# An antibody Fv against a cupin domain

The starting design was an antibody Fv that had no reliably modelled position on its target, an (S)-ureidoglycine aminohydrolase cupin domain-containing protein. All structures here were computer models, and the effects on binding were predicted from them rather than measured.

Target sequence: MGWGCPPSKFPWTYSSKETCYLLEGKVKVYPDGSNDFVEIGAGDLVEFPKGMSCTWEVSVAVDKHYKFE

Starting design: VH: EVQLVQSGAEVKKPGESLKISCKGSGYSFTDVTIGWVRQMPGKGLEWMGDIFTFDLDPYYSEKFKVQVTISADKSISTAYLQWSSLKASDTAMYYCARWLYEFGELEAYWGQGTLVTVSS VL: DIVMTQTPLSLSVTPGQPASISCRSSQSLLLSSGRSWLHWYLQKPGQSPQLLIYEASKRFEGVPDRFSGSGSGTDFTLKISRVEAEDVGVYYCMQIRQLPFTFGQGTKVEIK

Folding the sequences together gives this model.
Amino acid sequence: MGWGCPPSKFPWTYSSKETCYLLEGKVKVYPDGSNDFVEIGAGDLVEFPKGMSCTWEVSVAVDKHYKFE
Amino acid sequence: EVQLVQSGAEVKKPGESLKISCKGSGYSFTDVTIGWVRQMPGKGLEWMGDIFTFDLDPYYSEKFKVQVTISADKSISTAYLQWSSLKASDTAMYYCARWLYEFGELEAYWGQGTLVTVSS
Amino acid sequence: DIVMTQTPLSLSVTPGQPASISCRSSQSLLLSSGRSWLHWYLQKPGQSPQLLIYEASKRFEGVPDRFSGSGSGTDFTLKISRVEAEDVGVYYCMQIRQLPFTFGQGTKVEIK
């Protein structure tokens, strides 16, 4: 599945486990309740567990592929 | 109906402080981004930065990052642009605009503009 | 920063005739999805900017179909098939491919 967005900031909650391959973009993902973040860039493969809540901070427009469990 | 209403025109002297406002109505002031755009007299549009109302975290373009402060007050649905010490070169029209990134996309809502004149 | 360059900077058009405005970016605005993060705005005299075209070619709600956008990558065009008096103003392209967002210099459209 494909998805993308322009530079933006938004909260997100994963209702299913998601495996994400970032084709393009630059994103900081902040888990809720934390000031720490994971930076994701082009070519990265990331797995988001079911039930995770976070904030996405996009600085370069994103294109990604994803797969639900 | 979504509206952004900006504070009135200002005439100031160099060195004075100023805070202008952008009040939103017709939508929830949570989880939106309010951006600021400058237009100098006879010139084009320049994006200055924005603020995400969820966490009140501003972003600045490098050009404006030490020149202005962007903030917001959720309790009155209002975003602010402010200067601690105005310069004559700050004379411009300033627009606020609502960015809506819920499921992606559109910069469709702009305030009416606030004219700021700074002269000795 | 991505530099946006518009041509022409000024355009004088006989009513009912077509108009064409070009916008070029210093870096590609095209994503692997095929989307181009390029918007067109019109600022009528004395008014705030208003969105006309988003994602290079999509008309915003309520925009007349005489307005069309085309192009991808680095070269984009806004066309007005028949210019009307209400179309007078300054047209801006804007990229939102990456921060900081940047505008073209603007194209002033006038009626002869």

Residues are numbered sequentially along each chain, not by an antibody convention.

## The light-chain loops

Round 1 introduced light-chain Ser33→Trp/Arg97→His, and the predicted effect was strongly positive. The Fv now adopted a defined pose. In CDR-L1, Trp33 lay against target Gly2, Leu23, Asp63 and Lys64, with hydrogen bonds to the backbone of target Trp3 and Lys64 and from its own backbone to Asp63. In CDR-L3, His97 formed a backbone-to-backbone hydrogen bond with target Ala61. A broad indole can span neighbouring strands as serine cannot, although neither mutation could be credited alone. Both were carried forward in the running best.

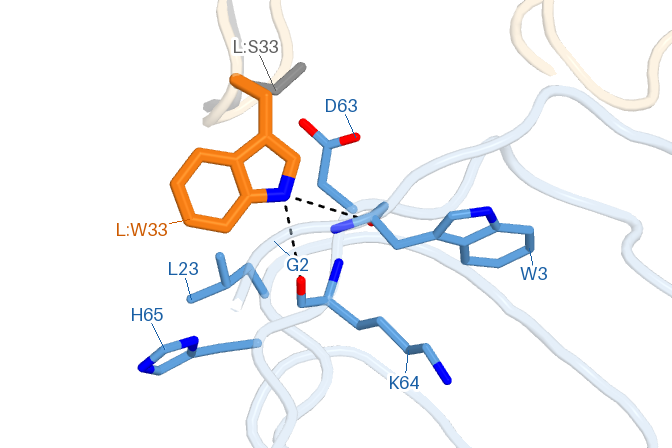
Light-chain Ser33→Trp, with the old side chain gray, the new one orange, and target Gly2, Trp3, Leu23, Asp63, Lys64 and His65 blue. These views use one predicted model apiece and draw its polar contacts as dashes; some don't hold up in repeat predictions, and the text doesn't count them.

Round 2, light-chain Ser32→Met/Trp33→Gly, had a strongly negative predicted effect. Ser32 had touched target Leu23 and hydrogen-bonded to Glu24 through its hydroxyl, and to Glu24 and Asp63 through its backbone. With both that hydroxyl and the neighbouring indole removed, the Fv could no longer be placed reliably.

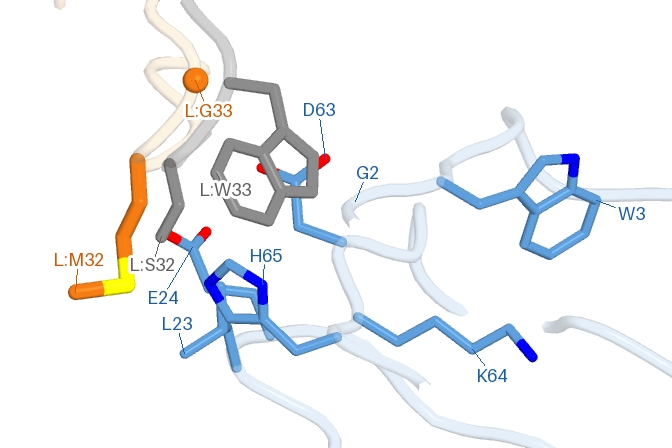
Light-chain Ser32→Met/Trp33→Gly, with target residues including Leu23, Glu24, Asp63 and Lys64.

## CDR-H2 and target Lys9 to Pro11

Round 3 paired heavy-chain Phe54→Leu with light-chain Arg35→Lys, for a large negative predicted effect. Leu54 still met target Pro11, while Lys35 lost arginine's glancing contact with target Gly4. Light-chain Ser32 gained a hydrogen bond to target Asp63 but let go of Leu23 and Glu24. Either the smaller side chain on Pro11 or the disturbance in CDR-L1 could have been responsible.

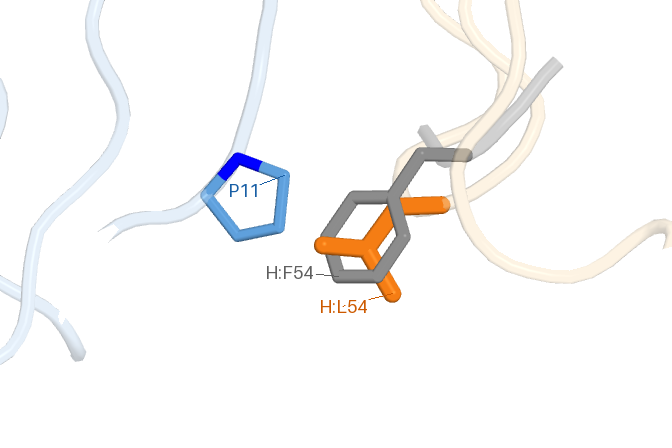
Heavy-chain Phe54→Leu beside target Pro11.

For heavy-chain Phe52→Leu/Asp55→Glu in round 4, the predicted effect was negative. Phe52 had covered target Lys9, Phe10 and Pro11, whereas leucine reached only Lys9. Glu55 preserved the salt bridge to that lysine. The cost may have come from losing the aromatic ring or from lengthening the acidic side chain.

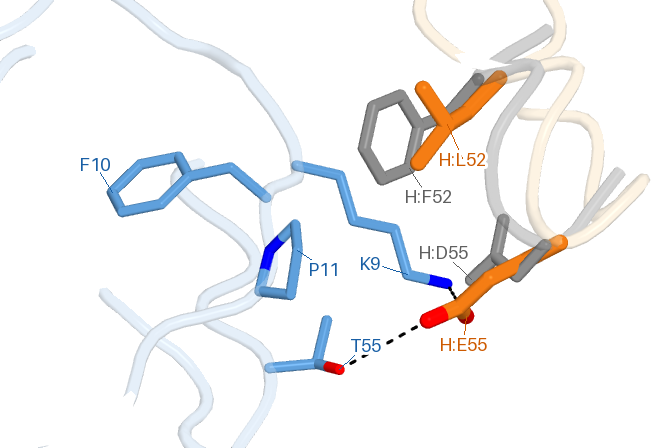
Heavy-chain Phe52→Leu/Asp55→Glu with target Lys9, Phe10, Pro11 and Thr55.

## The light-chain face

Round 5 tested light-chain Ser32→His/Phe101→Trp, and the prediction was negative. His32 kept the backbone hydrogen bonds and rested against target Leu23, Glu24 and Asp63, but lacked serine's side-chain bond to Glu24. Trp101 met target Pro7, as phenylalanine had. The lost bond was a plausible cause, though the larger ring may also have mattered.

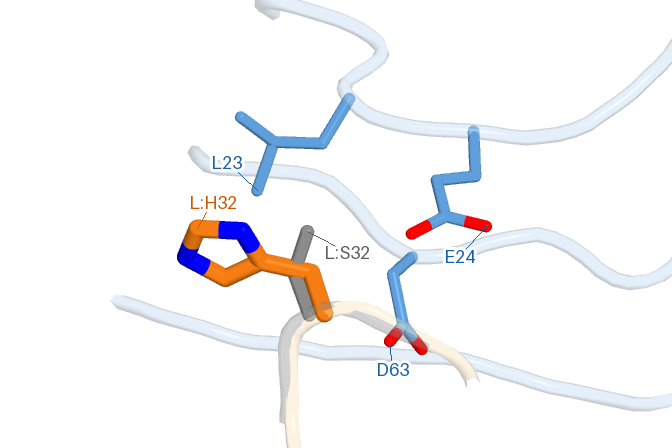
Light-chain Ser32→His with target Leu23, Glu24 and Asp63.

Light-chain Trp33→Asn/His97→Tyr gave a negative predicted effect in round 6. Of tryptophan's target partners, Asn33 retained only Asp63, and neighbouring Ser32 lost target Leu23 and rearranged its hydrogen bonds. Tyr97 kept the backbone bond to target Ala61 and added contact with Val60. This pattern suggested that the missing indole was the greater liability.

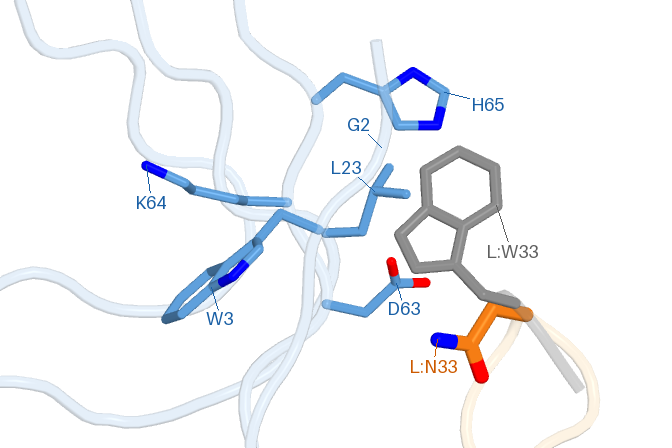
Light-chain Trp33→Asn with target Gly2, Trp3, Leu23, Asp63, Lys64 and His65.

Round 7 made one framework mutation, light-chain Trp37→Phe, whose predicted effect was negative. Phenylalanine maintained contact with target Cys5 and Pro6 and added Ala61. However, light-chain Ser32 lost its hydrogen bonds to target Glu24, and light-chain Trp33 its backbone bond to target Asp63. The larger ring probably helped position CDR-L1.

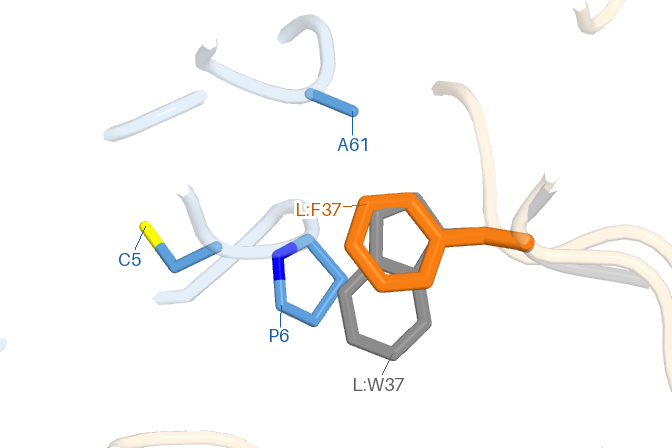
Light-chain Trp37→Phe with target Cys5, Pro6 and Ala61.

In round 8, light-chain Leu31→Phe/Trp37→Phe was predicted to have a strongly negative effect. Leu31 had nestled against target Glu24, Ala61 and Asp63, but this variant found no dependable pose. Since Trp37→Phe alone had cost less, the ring at position 31 apparently added to the damage, perhaps by crowding the loop.

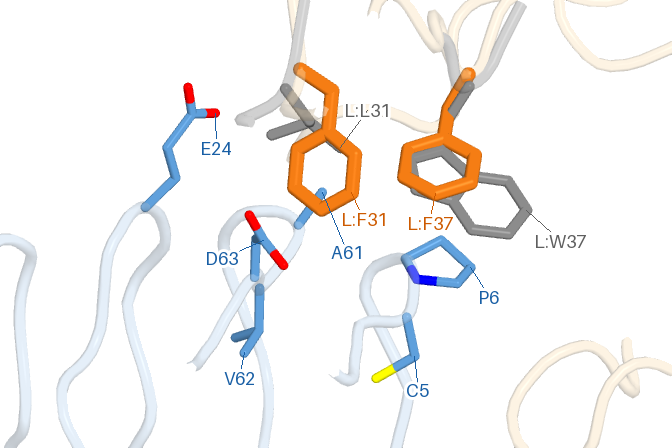
Light-chain Leu31→Phe/Trp37→Phe with target Cys5, Pro6, Glu24, Ala61, Val62 and Asp63.

## Around target Lys9 and Asp63

Round 9 tested heavy-chain Phe52→Tyr, with a positive predicted effect. Tyrosine lay against target Lys9 but gave up Phe10 and Pro11, so the contacts did not explain the gain. Leucine had shown the same reduced footprint in round 4, making footprint alone a poor guide here. A more polar ring may simply have suited the lysine's surroundings. Tyr52 joined the running best.

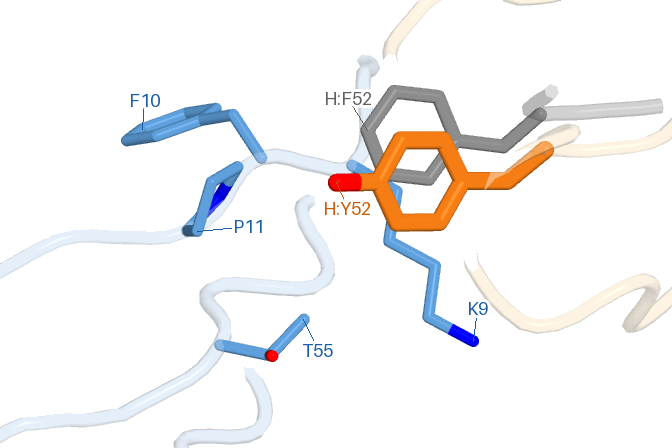
Heavy-chain Phe52→Tyr with target Lys9, Phe10, Pro11 and Thr55.

With light-chain Gly34→His in round 10, the prediction was strongly negative. Glycine had only brushed target Asp63, and histidine made no lasting contact. Nearby, light-chain Leu31 lost target Ala61, while light-chain Ser32 lost target Leu23 and its backbone bond to Glu24, gaining a bond to Asp63. Glycine permits backbone angles that other residues resist, and the loop may have depended on them.

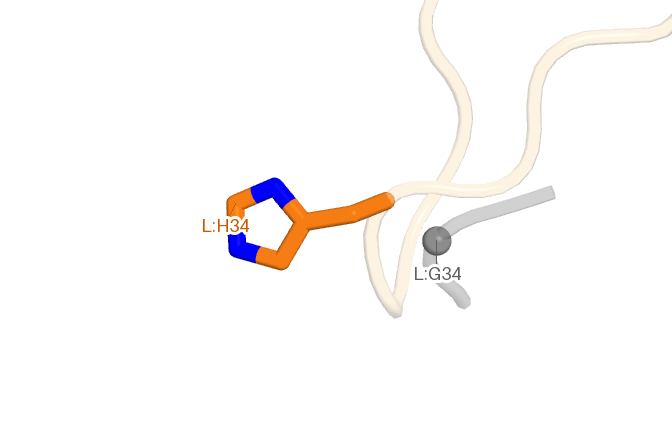
Light-chain Gly34→His, with no target residue near enough to be drawn.

Round 11 combined light-chain Ser32→Leu/Phe101→Val, and the predicted effect was large and negative. No convincing pose remained. The mutations removed the hydroxyl that had bonded to target Glu24 and the ring that had rested on target Pro7, and this round could not separate their costs.

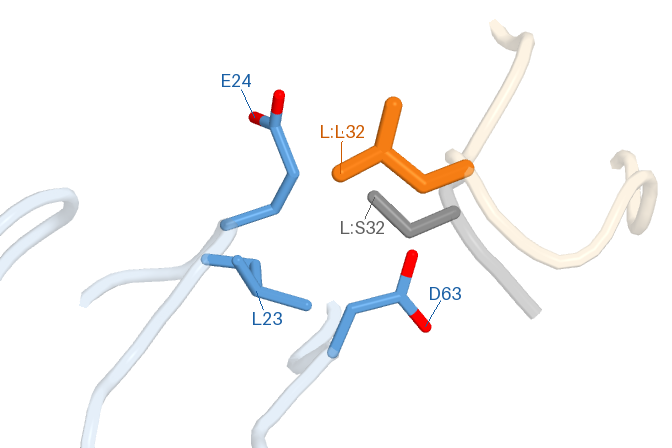
Light-chain Ser32→Leu with target Leu23, Glu24 and Asp63.

## CDR-H3 and target Pro6

Heavy-chain Leu106→Trp, in round 12, had a positive predicted effect. Leucine had made no persistent contact, whereas tryptophan reached target Pro6. Heavy-chain Tyr101 also gained target Cys5, although light-chain Leu31 lost target Ala61. Proline rings sit well against aromatic faces, which probably accounted for the benefit. Trp106 was carried into the running best.

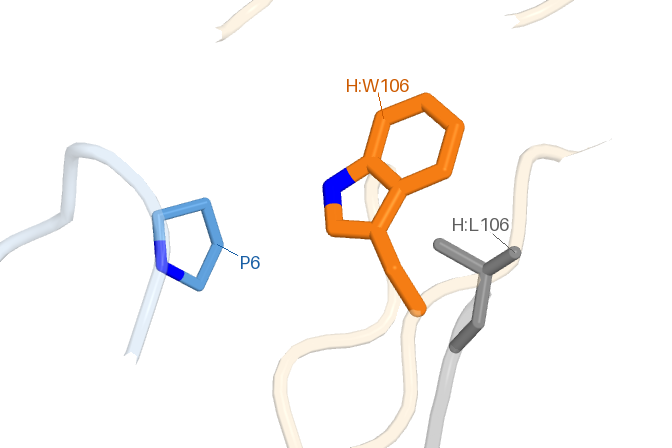
Heavy-chain Leu106→Trp beside target Pro6.

## CDR-L1 and its surroundings

Round 13 tested light-chain Ser32→Leu alone, and its predicted effect was strongly negative. Leucine still touched target Leu23 but made none of serine's hydrogen bonds to Glu24 and Asp63. A new contact between light-chain Trp37 and target Ala61 did not compensate. Like the earlier methionine, histidine and leucine variants, this suggested that the acidic patch preferred a small polar residue.

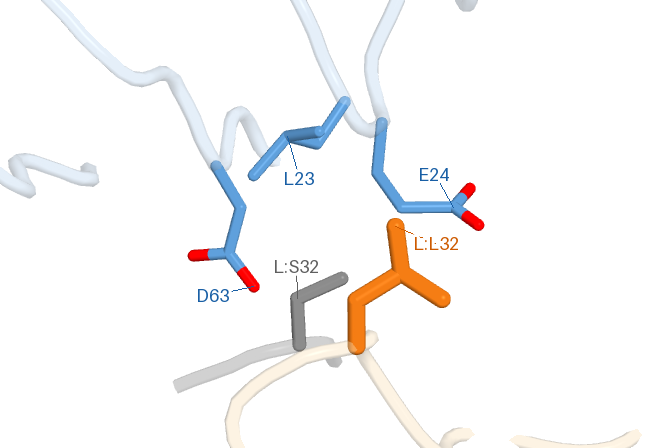
Light-chain Ser32→Leu beside target Leu23, Glu24 and Asp63.

Round 14 repeated light-chain Trp37→Phe on the updated running best, with a negative predicted effect. Light-chain Phe37 and Leu31 both gained target Ala61, yet the backbone bonds from light-chain Ser32 to target Glu24 and from light-chain Trp33 to target Asp63 disappeared. As in round 7, extra packing seemed a poor exchange for the loop's hydrogen bonds.

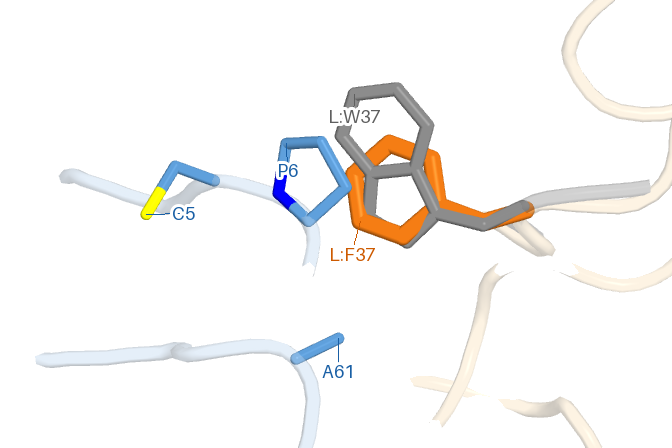
Light-chain Trp37→Phe beside target Cys5, Pro6 and Ala61.

In round 15, heavy-chain Asp55→Asn accompanied light-chain Leu31→Tyr, and the prediction was strongly negative. Neutral Asn55 lost the salt bridge and only grazed target Lys9. Tyr31 kept target Asp63 but left Glu24 for Gly4, hydrogen-bonding to its backbone. Light-chain Ser32 lost target Leu23 and Glu24. New contacts, including a hydrogen bond from light-chain His97 to target Glu24, apparently could not offset these losses.

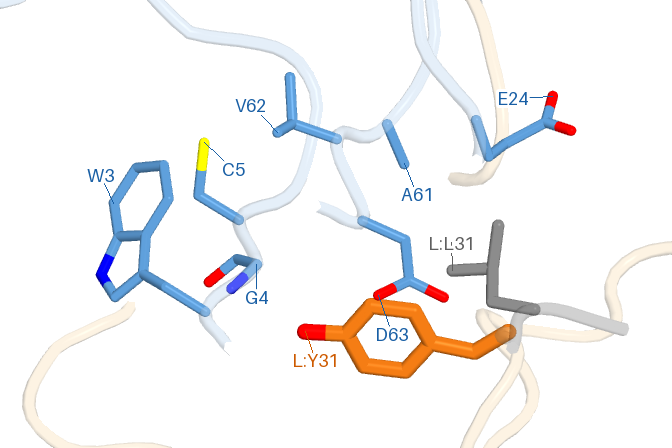
Light-chain Leu31→Tyr, with target residues including Gly4, Glu24, Ala61 and Asp63.

Round 16 paired heavy-chain Phe103→Tyr with light-chain Leu31→Tyr, giving a negative predicted effect. Neither ring at position 103 engaged the target steadily. Tyr31 again reached target Gly4, and light-chain Ser32 lost target Leu23 and its backbone bond to Glu24. Heavy-chain Asp55 lost its packing against target Lys9 but kept the salt bridge. The milder outcome than in round 15 suggested that this charge pair mattered, although the variants also differed at position 103.

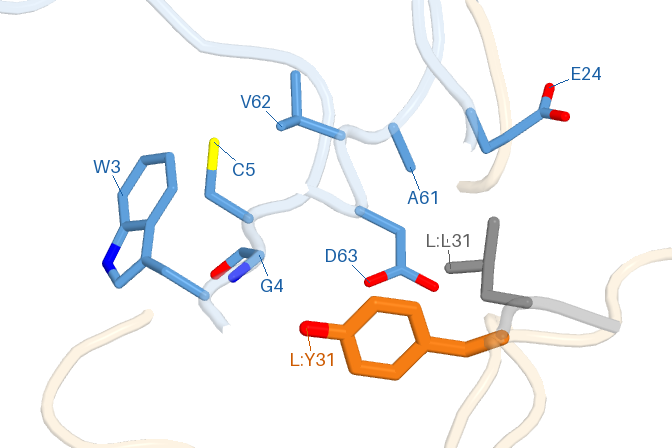
Light-chain Leu31→Tyr among target Trp3, Gly4, Cys5, Glu24, Ala61, Val62 and Asp63.

## The whole interface

The best design overall was that of round 12, carrying light-chain Ser33→Trp/Arg97→His and heavy-chain Phe52→Tyr/Leu106→Trp. Relative to the start, the combined predicted effect was strongly positive, and the interface was modelled with confidence.

Final design: VH: EVQLVQSGAEVKKPGESLKISCKGSGYSFTDVTIGWVRQMPGKGLEWMGDIYTFDLDPYYSEKFKVQVTISADKSISTAYLQWSSLKASDTAMYYCARWLYEFGEWEAYWGQGTLVTVSS VL: DIVMTQTPLSLSVTPGQPASISCRSSQSLLLSWGRSWLHWYLQKPGQSPQLLIYEASKRFEGVPDRFSGSGSGTDFTLKISRVEAEDVGVYYCMQIHQLPFTFGQGTKVEIK

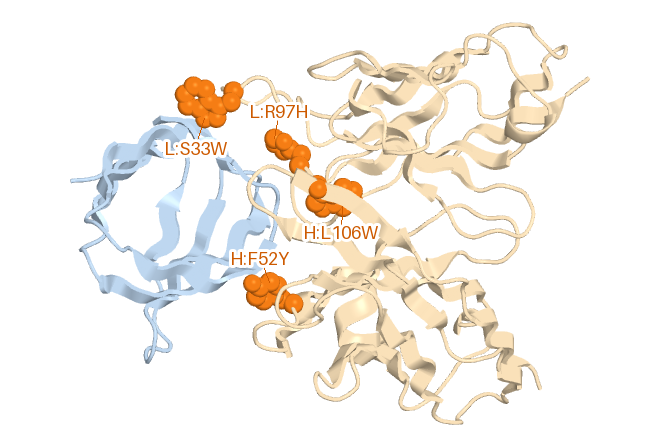
The final complex, with the target pale blue, the binder pale orange, and side chains that differ from the start as orange spheres.

The predictions favored a closely fitted CDR-L1 against target Leu23, Glu24 and Asp63: aliphatic Leu31, small hydrogen-bonding Ser32, broad Trp33 and flexible Gly34, apparently supported by light-chain Trp37. Beside it, light-chain His97 and Leu99 paired their backbones with those of target Ala61 and Ser59.

The target's prolines were covered largely by aromatic rings, with heavy-chain Tyr101 and Trp106 and light-chain Trp37 on Pro6, light-chain Phe101 on Pro7, and heavy-chain Phe54 on Pro11. At target Lys9, the favored design placed heavy-chain Tyr52 alongside salt bridges from heavy-chain Asp55 and Asp57, the latter never varied and lying close to the like charge of target Glu57.

The predictions disfavored bulkier residues at light-chain positions 31, 32 and 34, smaller ones at 33 and 37, and a neutral residue at heavy-chain position 55, although only 32, 34 and 37 were tested singly. Above all, they favored preserving the hydrogen bonds of CDR-L1 over adding contacts at their expense.